# A minibinder against ribosomal protein uL22

We begin with a 78-residue helical minibinder, set against the bacterial large ribosomal subunit protein uL22.

Target: MQARATAKGIRIAPRKVRLVLDNVRNKDVSTALAILQNTPRNSSPVIYKLIQSAVANAMNRDSSADVDEMVIKEAYANEASTLKRFRPRAMGRASRIHKRSSHITIVVESAN

Starting design: SEEFEESVEKTFEEEIQGLPEDIQEEAREIVKNADKVSDEEVEAIMAKIEKQKGFSALNMFKLFYKLKRKRLEKKKNQ

Predicted structure:
Amino acid sequence: MQARATAKGIRIAPRKVRLVLDNVRNKDVSTALAILQNTPRNSSPVIYKLIQSAVANAMNRDSSADVDEMVIKEAYANEASTLKRFRPRAMGRASRIHKRSSHITIVVESAN
Amino acid sequence: SEEFEESVEKTFEEEIQGLPEDIQEEAREIVKNADKVSDEEVEAIMAKIEKQKGFSALNMFKLFYKLKRKRLEKKKNQ
């Protein structure tokens, strides 16, 4: 059984997010949360809460699911749409804040 | 696990900080007594949190309540 959670529009570049996701992929949930608590990156609190959400979704899908048997099977970030300059505002400097954003997905799997 | 429940409690406490203090205390009391409270009481506190636009707090309340109720009911059967 698998369940997922997605955080959309996170204002962190996908490359930076992926570095942290690589540390939690294929870990059990408790170990992943411990890793994130000790990882001082901007994406860590986001991924921490996202894992909690994925587990909540798993428990909603199967009320007998045991968190201790859950592992993070997929952990990935896709680039979210960025605001591109189609029409400059009054001053280009004010409208040139291009910040990469990510859609972050966590998939947890229960052994049953 | 107890470790996961502790992580959820930490996030729950963070998320409720923006709510009125009386709502915070009611939410804590409902979770503490998760095996004893009625569905109506649970729905009432969820509605109060939602009225305050506390959607993150609402999600964490639901998860924490579910985990605590499951653990307390398991303990009663031992």

The binder lies on the target through helices 1 and 4. On helix 1, Phe4 nestles among target Val29, Leu33, Gln52, Val55 and Val67. Binder Ser7 and Thr11 hydrogen-bond to target Gln52, while Glu15 forms a salt bridge with target Lys49. On helix 4, Leu63, Lys66, Leu67 and Lys70 follow a target helix into the loop beyond it.

Every structure and outcome here comes from computation, with nothing measured at the bench. Substitutions are always in the binder, and each mutant is compared with the current lead, our best design so far.

## 1. Ser1Val

In this binder, Ser1Val is predicted to reduce binding sharply. The serine hydrogen-bonds to target Asp68, and valine has no hydroxyl to offer. That may matter, but the mutant cannot be placed reliably on the target.

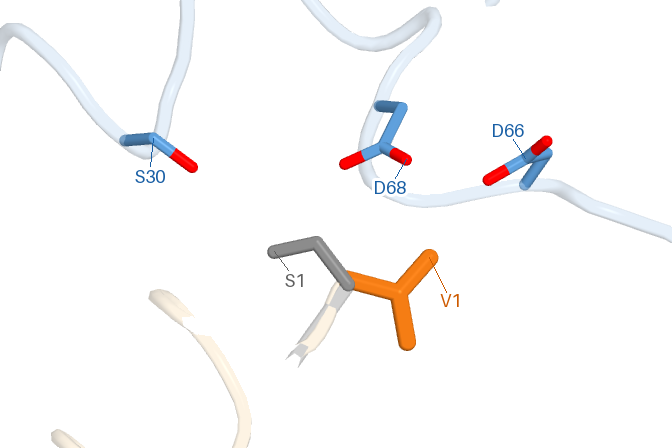
Ser1Val near target Ser30, Asp66 and Asp68, with the old side chain gray, the new one orange and target residues blue. Each close-up shows one of several predicted models, with close polar atoms joined by dashes; the text follows the consensus of the predictions, so the two can differ.

## 2. Glu14Lys

The modeled complex suggests that Glu14Lys greatly loosens binding. Glutamate only grazes target Lys49, and lysine finds no lasting partner. Binder Ser56 gains a hydrogen bond to that same Lys49, but reversing a charge near it plausibly costs more.

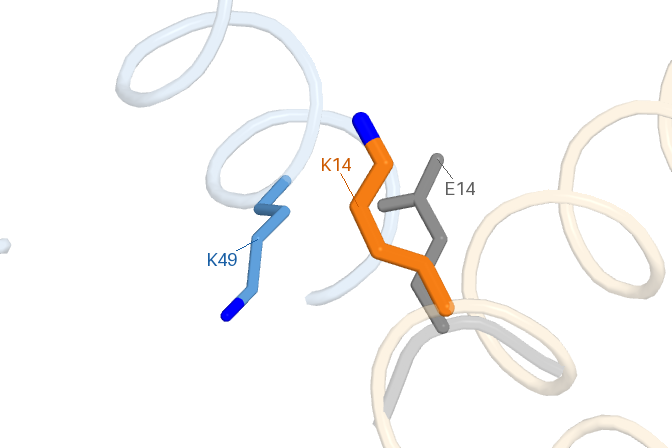
Glu14Lys beside target Lys49.

## 3. Gly54Ser

Once Gly54Ser is made, the binder is expected to bind more tightly. Neither residue makes sustained contact with the target, so contacts don't explain the gain; perhaps serine restrains this binder loop. This mutant becomes the current lead.

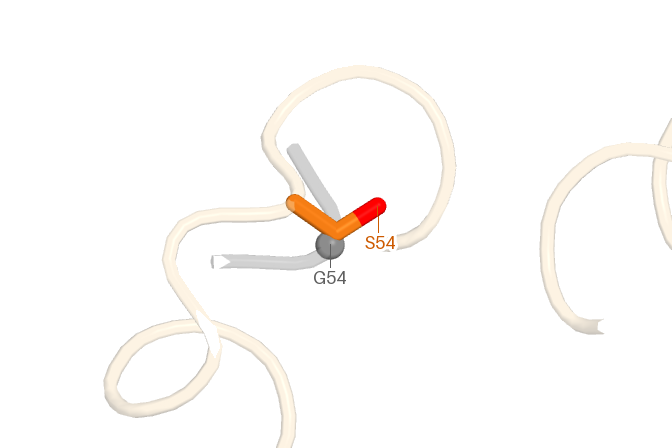
Gly54Ser, with no target residue close enough to draw.

## 4. Lys70His

If we apply Lys70His, predicted binding falls steeply. Lysine hydrogen-bonds to the backbone of target Ser63, whereas histidine only brushes that residue. In this setting, the shorter side chain seems unable to engage the target loop.

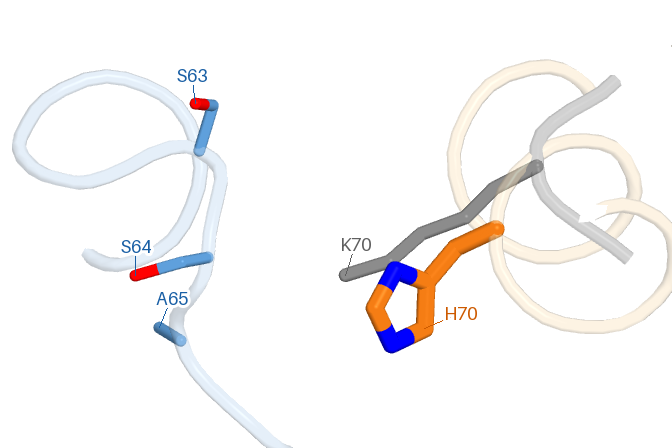
Lys70His beside target Ser63, Ser64 and Ala65.

## 5. Leu67Ile

With Leu67Ile, the binder's modeled hold loosens. Both side chains rest against target Met59, so the contacts offer no clear reason. Isoleucine branches closer to the backbone, which may fit less well in the current lead.

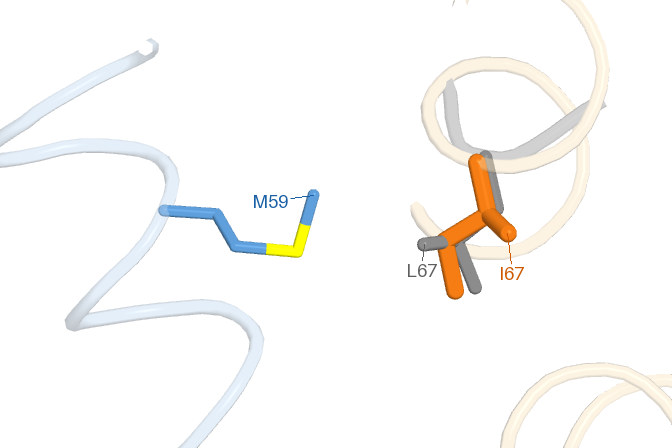
Leu67Ile next to target Met59.

## 6. Phe4Leu

In this binder, Phe4Leu greatly reduces predicted binding, and no dependable bound arrangement emerges. The ring sits in the largely hydrophobic patch around target Val29, Leu33 and Val55. Leucine is hydrophobic too, but probably cannot fill the same space.

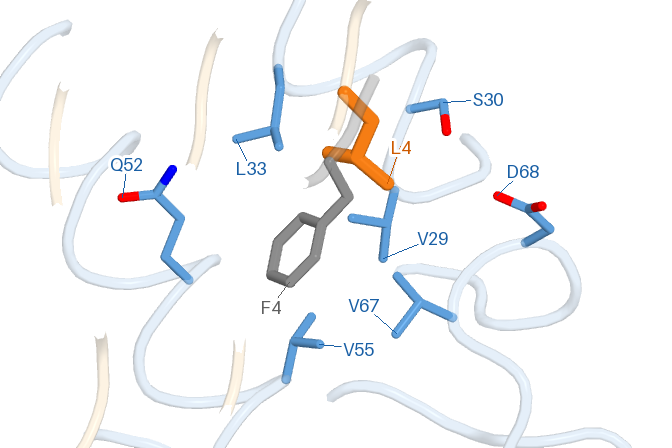
Phe4Leu among target Val29, Leu33, Gln52, Val55 and Val67.

## 7. Gln17Ala/Leu63Asp/Lys70His

The modeled complex suggests that Gln17Ala/Leu63Asp/Lys70His tightens binding. Binder position 17 has no stable contact before or after. Asp63 keeps leucine's packing against target Ala56 and adds packing and a hydrogen bond with target Ser53. His70 lies against target Met59, Ser63 and Ala65, preserving the backbone bond to Ser63.

Binder Lys66 shifts too, giving up target Met59 and a hydrogen bond to Asn60 to bond with target Asn57 and lean on Ala56 and Asn60. Binder Ser7 loses contact with target Tyr48.

Lys70His alone did badly, so context evidently matters, but we cannot credit any single substitution. All three carry forward.

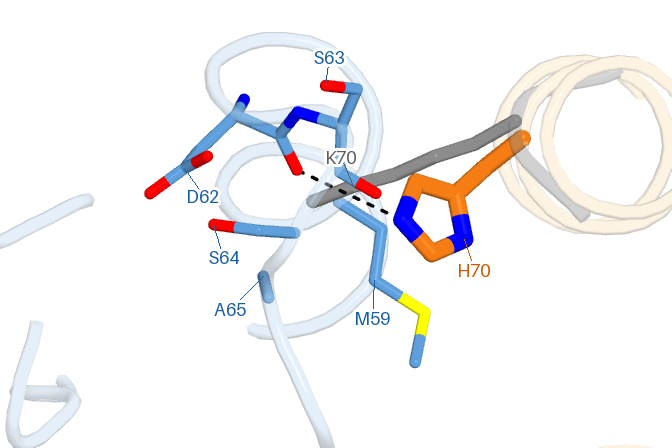
Lys70His near target Met59, Ser63 and Ala65, with the old binder laid onto the new pose.

## 8. Ser56Glu

Once Ser56Glu is made, the binder is predicted to bind about as before. Serine has no regular partner here, while glutamate forms a salt bridge with target Lys49. Binder Glu15 already pairs with that lysine, so another bridge may add little. We keep serine.

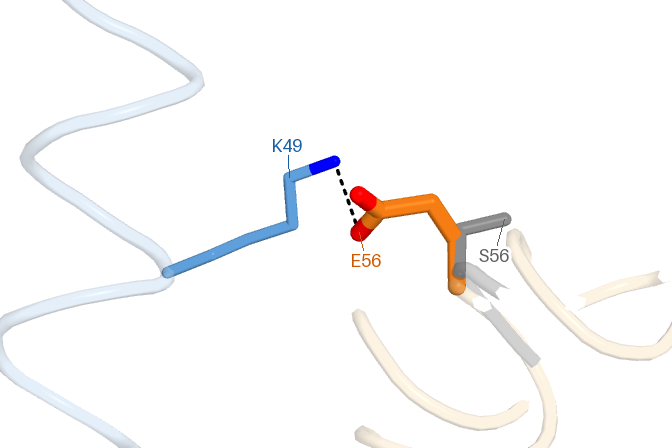
Ser56Glu beside target Lys49.

## 9. Val8Leu/Asp63Tyr/Leu67Val

If we apply Val8Leu/Asp63Tyr/Leu67Val, computed binding drops heavily, and the binder's placement becomes uncertain. In the current lead, Val8 touches target Gln52, Asp63 bonds to target Ser53 and Leu67 meets target Met59. All three change size, and we cannot apportion the damage.

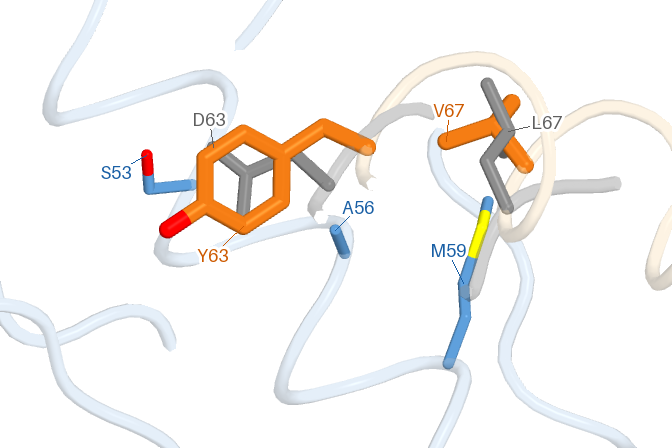
Asp63Tyr and Leu67Val near target Ser53, Ala56 and Met59.

## 10. Arg69Gly

With Arg69Gly, the predicted hold loosens drastically, leaving no trustworthy complex. Arginine hydrogen-bonds to target Asn60. Glycine removes that side chain and may also destabilize helix 4.

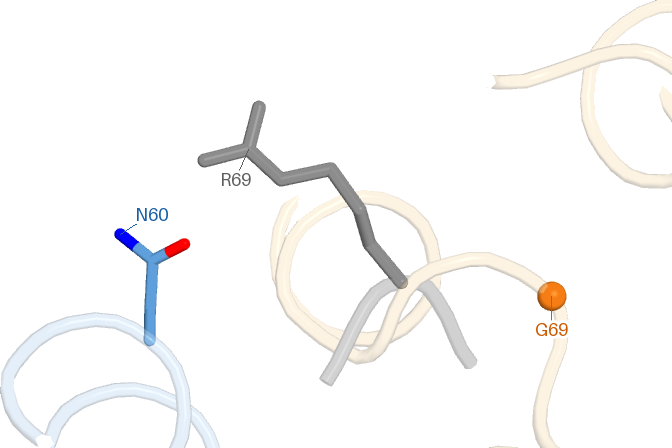
Arg69Gly near target Asn60, with the mutant laid onto the earlier design's pose.

## 11. Ser1Glu

In this binder, Ser1Glu is expected to reduce binding severely. Serine by now only skims target Val67 and Asp68. Glutamate packs against that valine but brings its negative charge close to target Asp66 and Asp68, so repulsion is a likely cause.

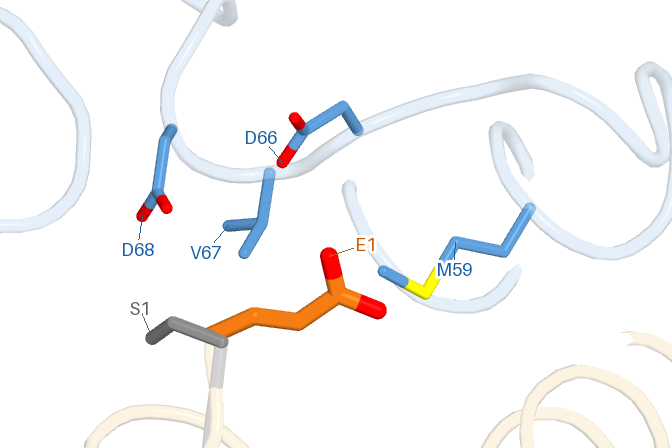
Ser1Glu near target Asp66, Val67 and Asp68.

## 12. Ser7Glu/Ile45Leu/His70Lys

The modeled complex suggests that Ser7Glu/Ile45Leu/His70Lys binds far more loosely than the current lead. Binder position 7 trades its hydrogen bonds with target Gln52 for bonding to Tyr48, while position 45 stays out of the interface. Lys70 leaves histidine's site and settles against target Asn60. Binder Phe4 also loses target Val29, and Lys66 loses target Ala56, so both helices appear disturbed.

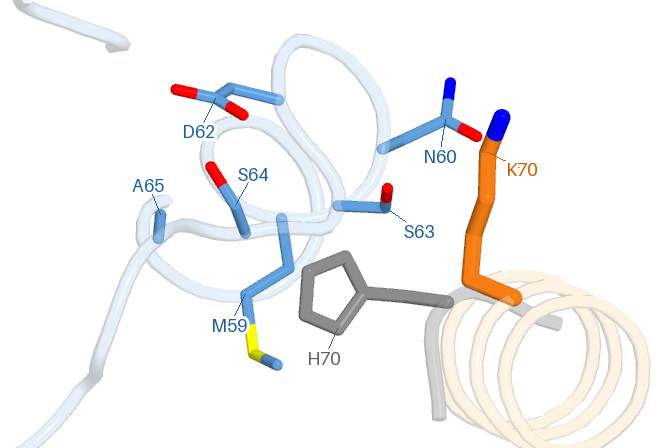
His70Lys near target Met59, Asn60, Ser63 and Ala65.

## 13. Asp63Glu

Once Asp63Glu is made, the binder is predicted to bind much more loosely, with no well-defined position on the target. The charge is the same, but the side chain is one carbon longer. The fit against target Ser53 and Ala56 therefore seems sensitive to reach.

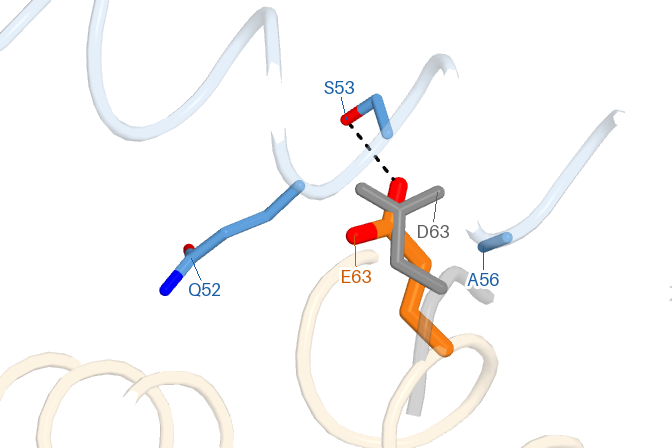
Asp63Glu beside target Gln52, Ser53 and Ala56.

## 14. Lys66Glu

If we apply Lys66Glu, predicted binding goes down. Lysine stretches across target Ala56 and Asn60 and hydrogen-bonds to Asn57; glutamate scarcely reaches Asn60. The site appears to suit a long side chain that donates hydrogen bonds.

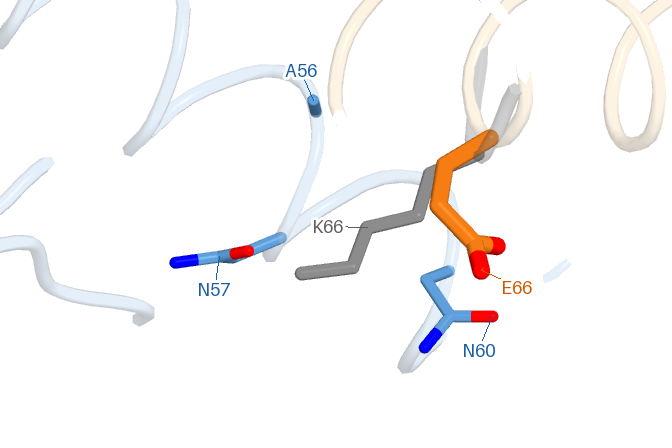
Lys66Glu near target Ala56, Asn57 and Asn60.

## 15. Phe4Val/Ser7Ala/Glu15Tyr

With Phe4Val/Ser7Ala/Glu15Tyr, the computed hold weakens greatly, and the docking is unreliable. Helix 1 loses its ring in the hydrophobic patch, a hydroxyl facing target Gln52 and a charge paired with target Lys49. Any of these could contribute.

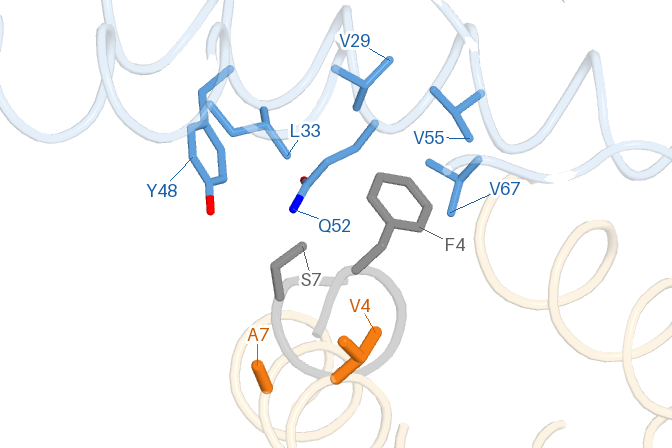
Phe4Val and Ser7Ala near target Val29, Leu33, Tyr48 and Gln52, with the mutant laid onto the earlier pose.

## 16. Phe4Glu/Asp63Trp/His70Lys

In this binder, Phe4Glu/Asp63Trp/His70Lys sharply reduces predicted binding and yields no convincing complex. Plausible, inseparable causes are a charge in the hydrophobic patch, a bulky ring beside target Ser53, and the loss of histidine's packing against the target loop.

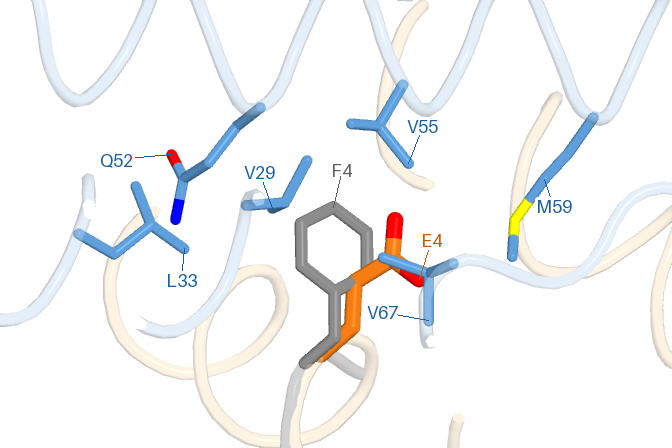
Phe4Glu near target Val29, Leu33, Val55 and Val67, with the mutant laid onto the earlier pose.

## 17. Phe4Tyr/Asp63Leu/Leu67Tyr

Modeling suggests that Phe4Tyr/Asp63Leu/Leu67Tyr loosens binding dramatically, though the new contacts are too uncertain to read. Tyr4 would bring a hydroxyl into the hydrophobic patch, Leu63 cannot replace aspartate's bond to target Ser53, and Tyr67 might crowd target Met59.

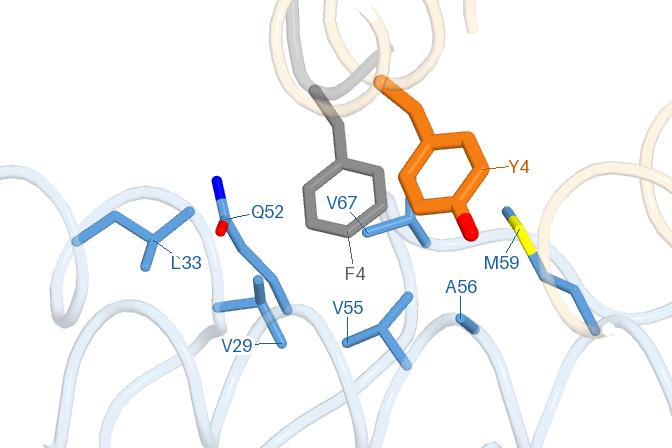
Phe4Tyr near target Val29, Leu33, Val55 and Met59, with the mutant laid onto the earlier pose.

## 18. Leu67Ile

Once Leu67Ile is made in the current lead, the binder is predicted to bind more tightly. Isoleucine retains the contact with target Met59 and adds target Ala56, while binder Lys74 gains a hydrogen bond to the backbone of target Ala65. This same substitution hurt in mutant 5; the arrival of binder Asp63 and His70 may have reseated helix 4 so that isoleucine fits. We keep it.

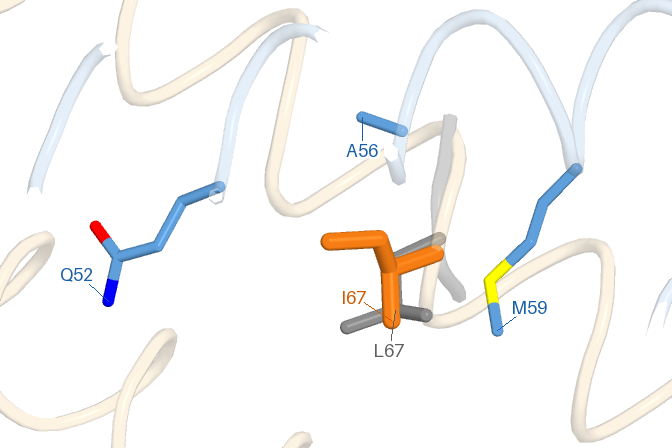
Leu67Ile near target Gln52, Ala56 and Met59.

## What this target wants

Mutant 18 is our best design. It carries Gln17Ala/Gly54Ser/Leu63Asp/Leu67Ile/Lys70His, has a confidently modeled interface, and is predicted to bind far better than the start.

Final design: SEEFEESVEKTFEEEIAGLPEDIQEEAREIVKNADKVSDEEVEAIMAKIEKQKSFSALNMFKDFYKIKRHRLEKKKNQ

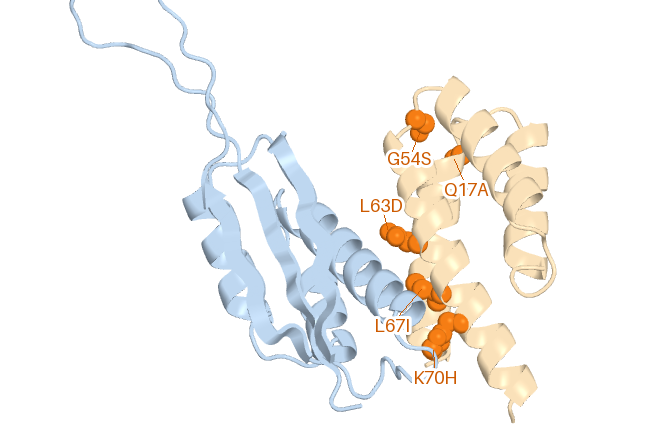
The final complex, with the target pale blue, the binder pale orange and side chains that differ from the start as orange spheres.

On binder helix 1, the predictions favor phenylalanine at position 4 in the target's hydrophobic patch. Ser7, Val8 and Thr11 gather around target Gln52, and Glu15 pairs with target Lys49, although none of these four is tested alone.

On helix 4, they favor a short aspartate at 63 facing target Ser53, lysine at 66 reaching target Asn57, and histidine at 70 against the target loop. In that company, isoleucine suits position 67, over target Ala56 and Met59. They also favor keeping binder Arg69, and serine over glycine at binder position 54.

The predictions argue against valine or glutamate at binder position 1, leucine at 4, a longer acid at 63, and charge reversals at 14 or 66. Above all, they favor choosing the helix 4 side chains together, since a substitution that loses in one setting can belong to a better design in another.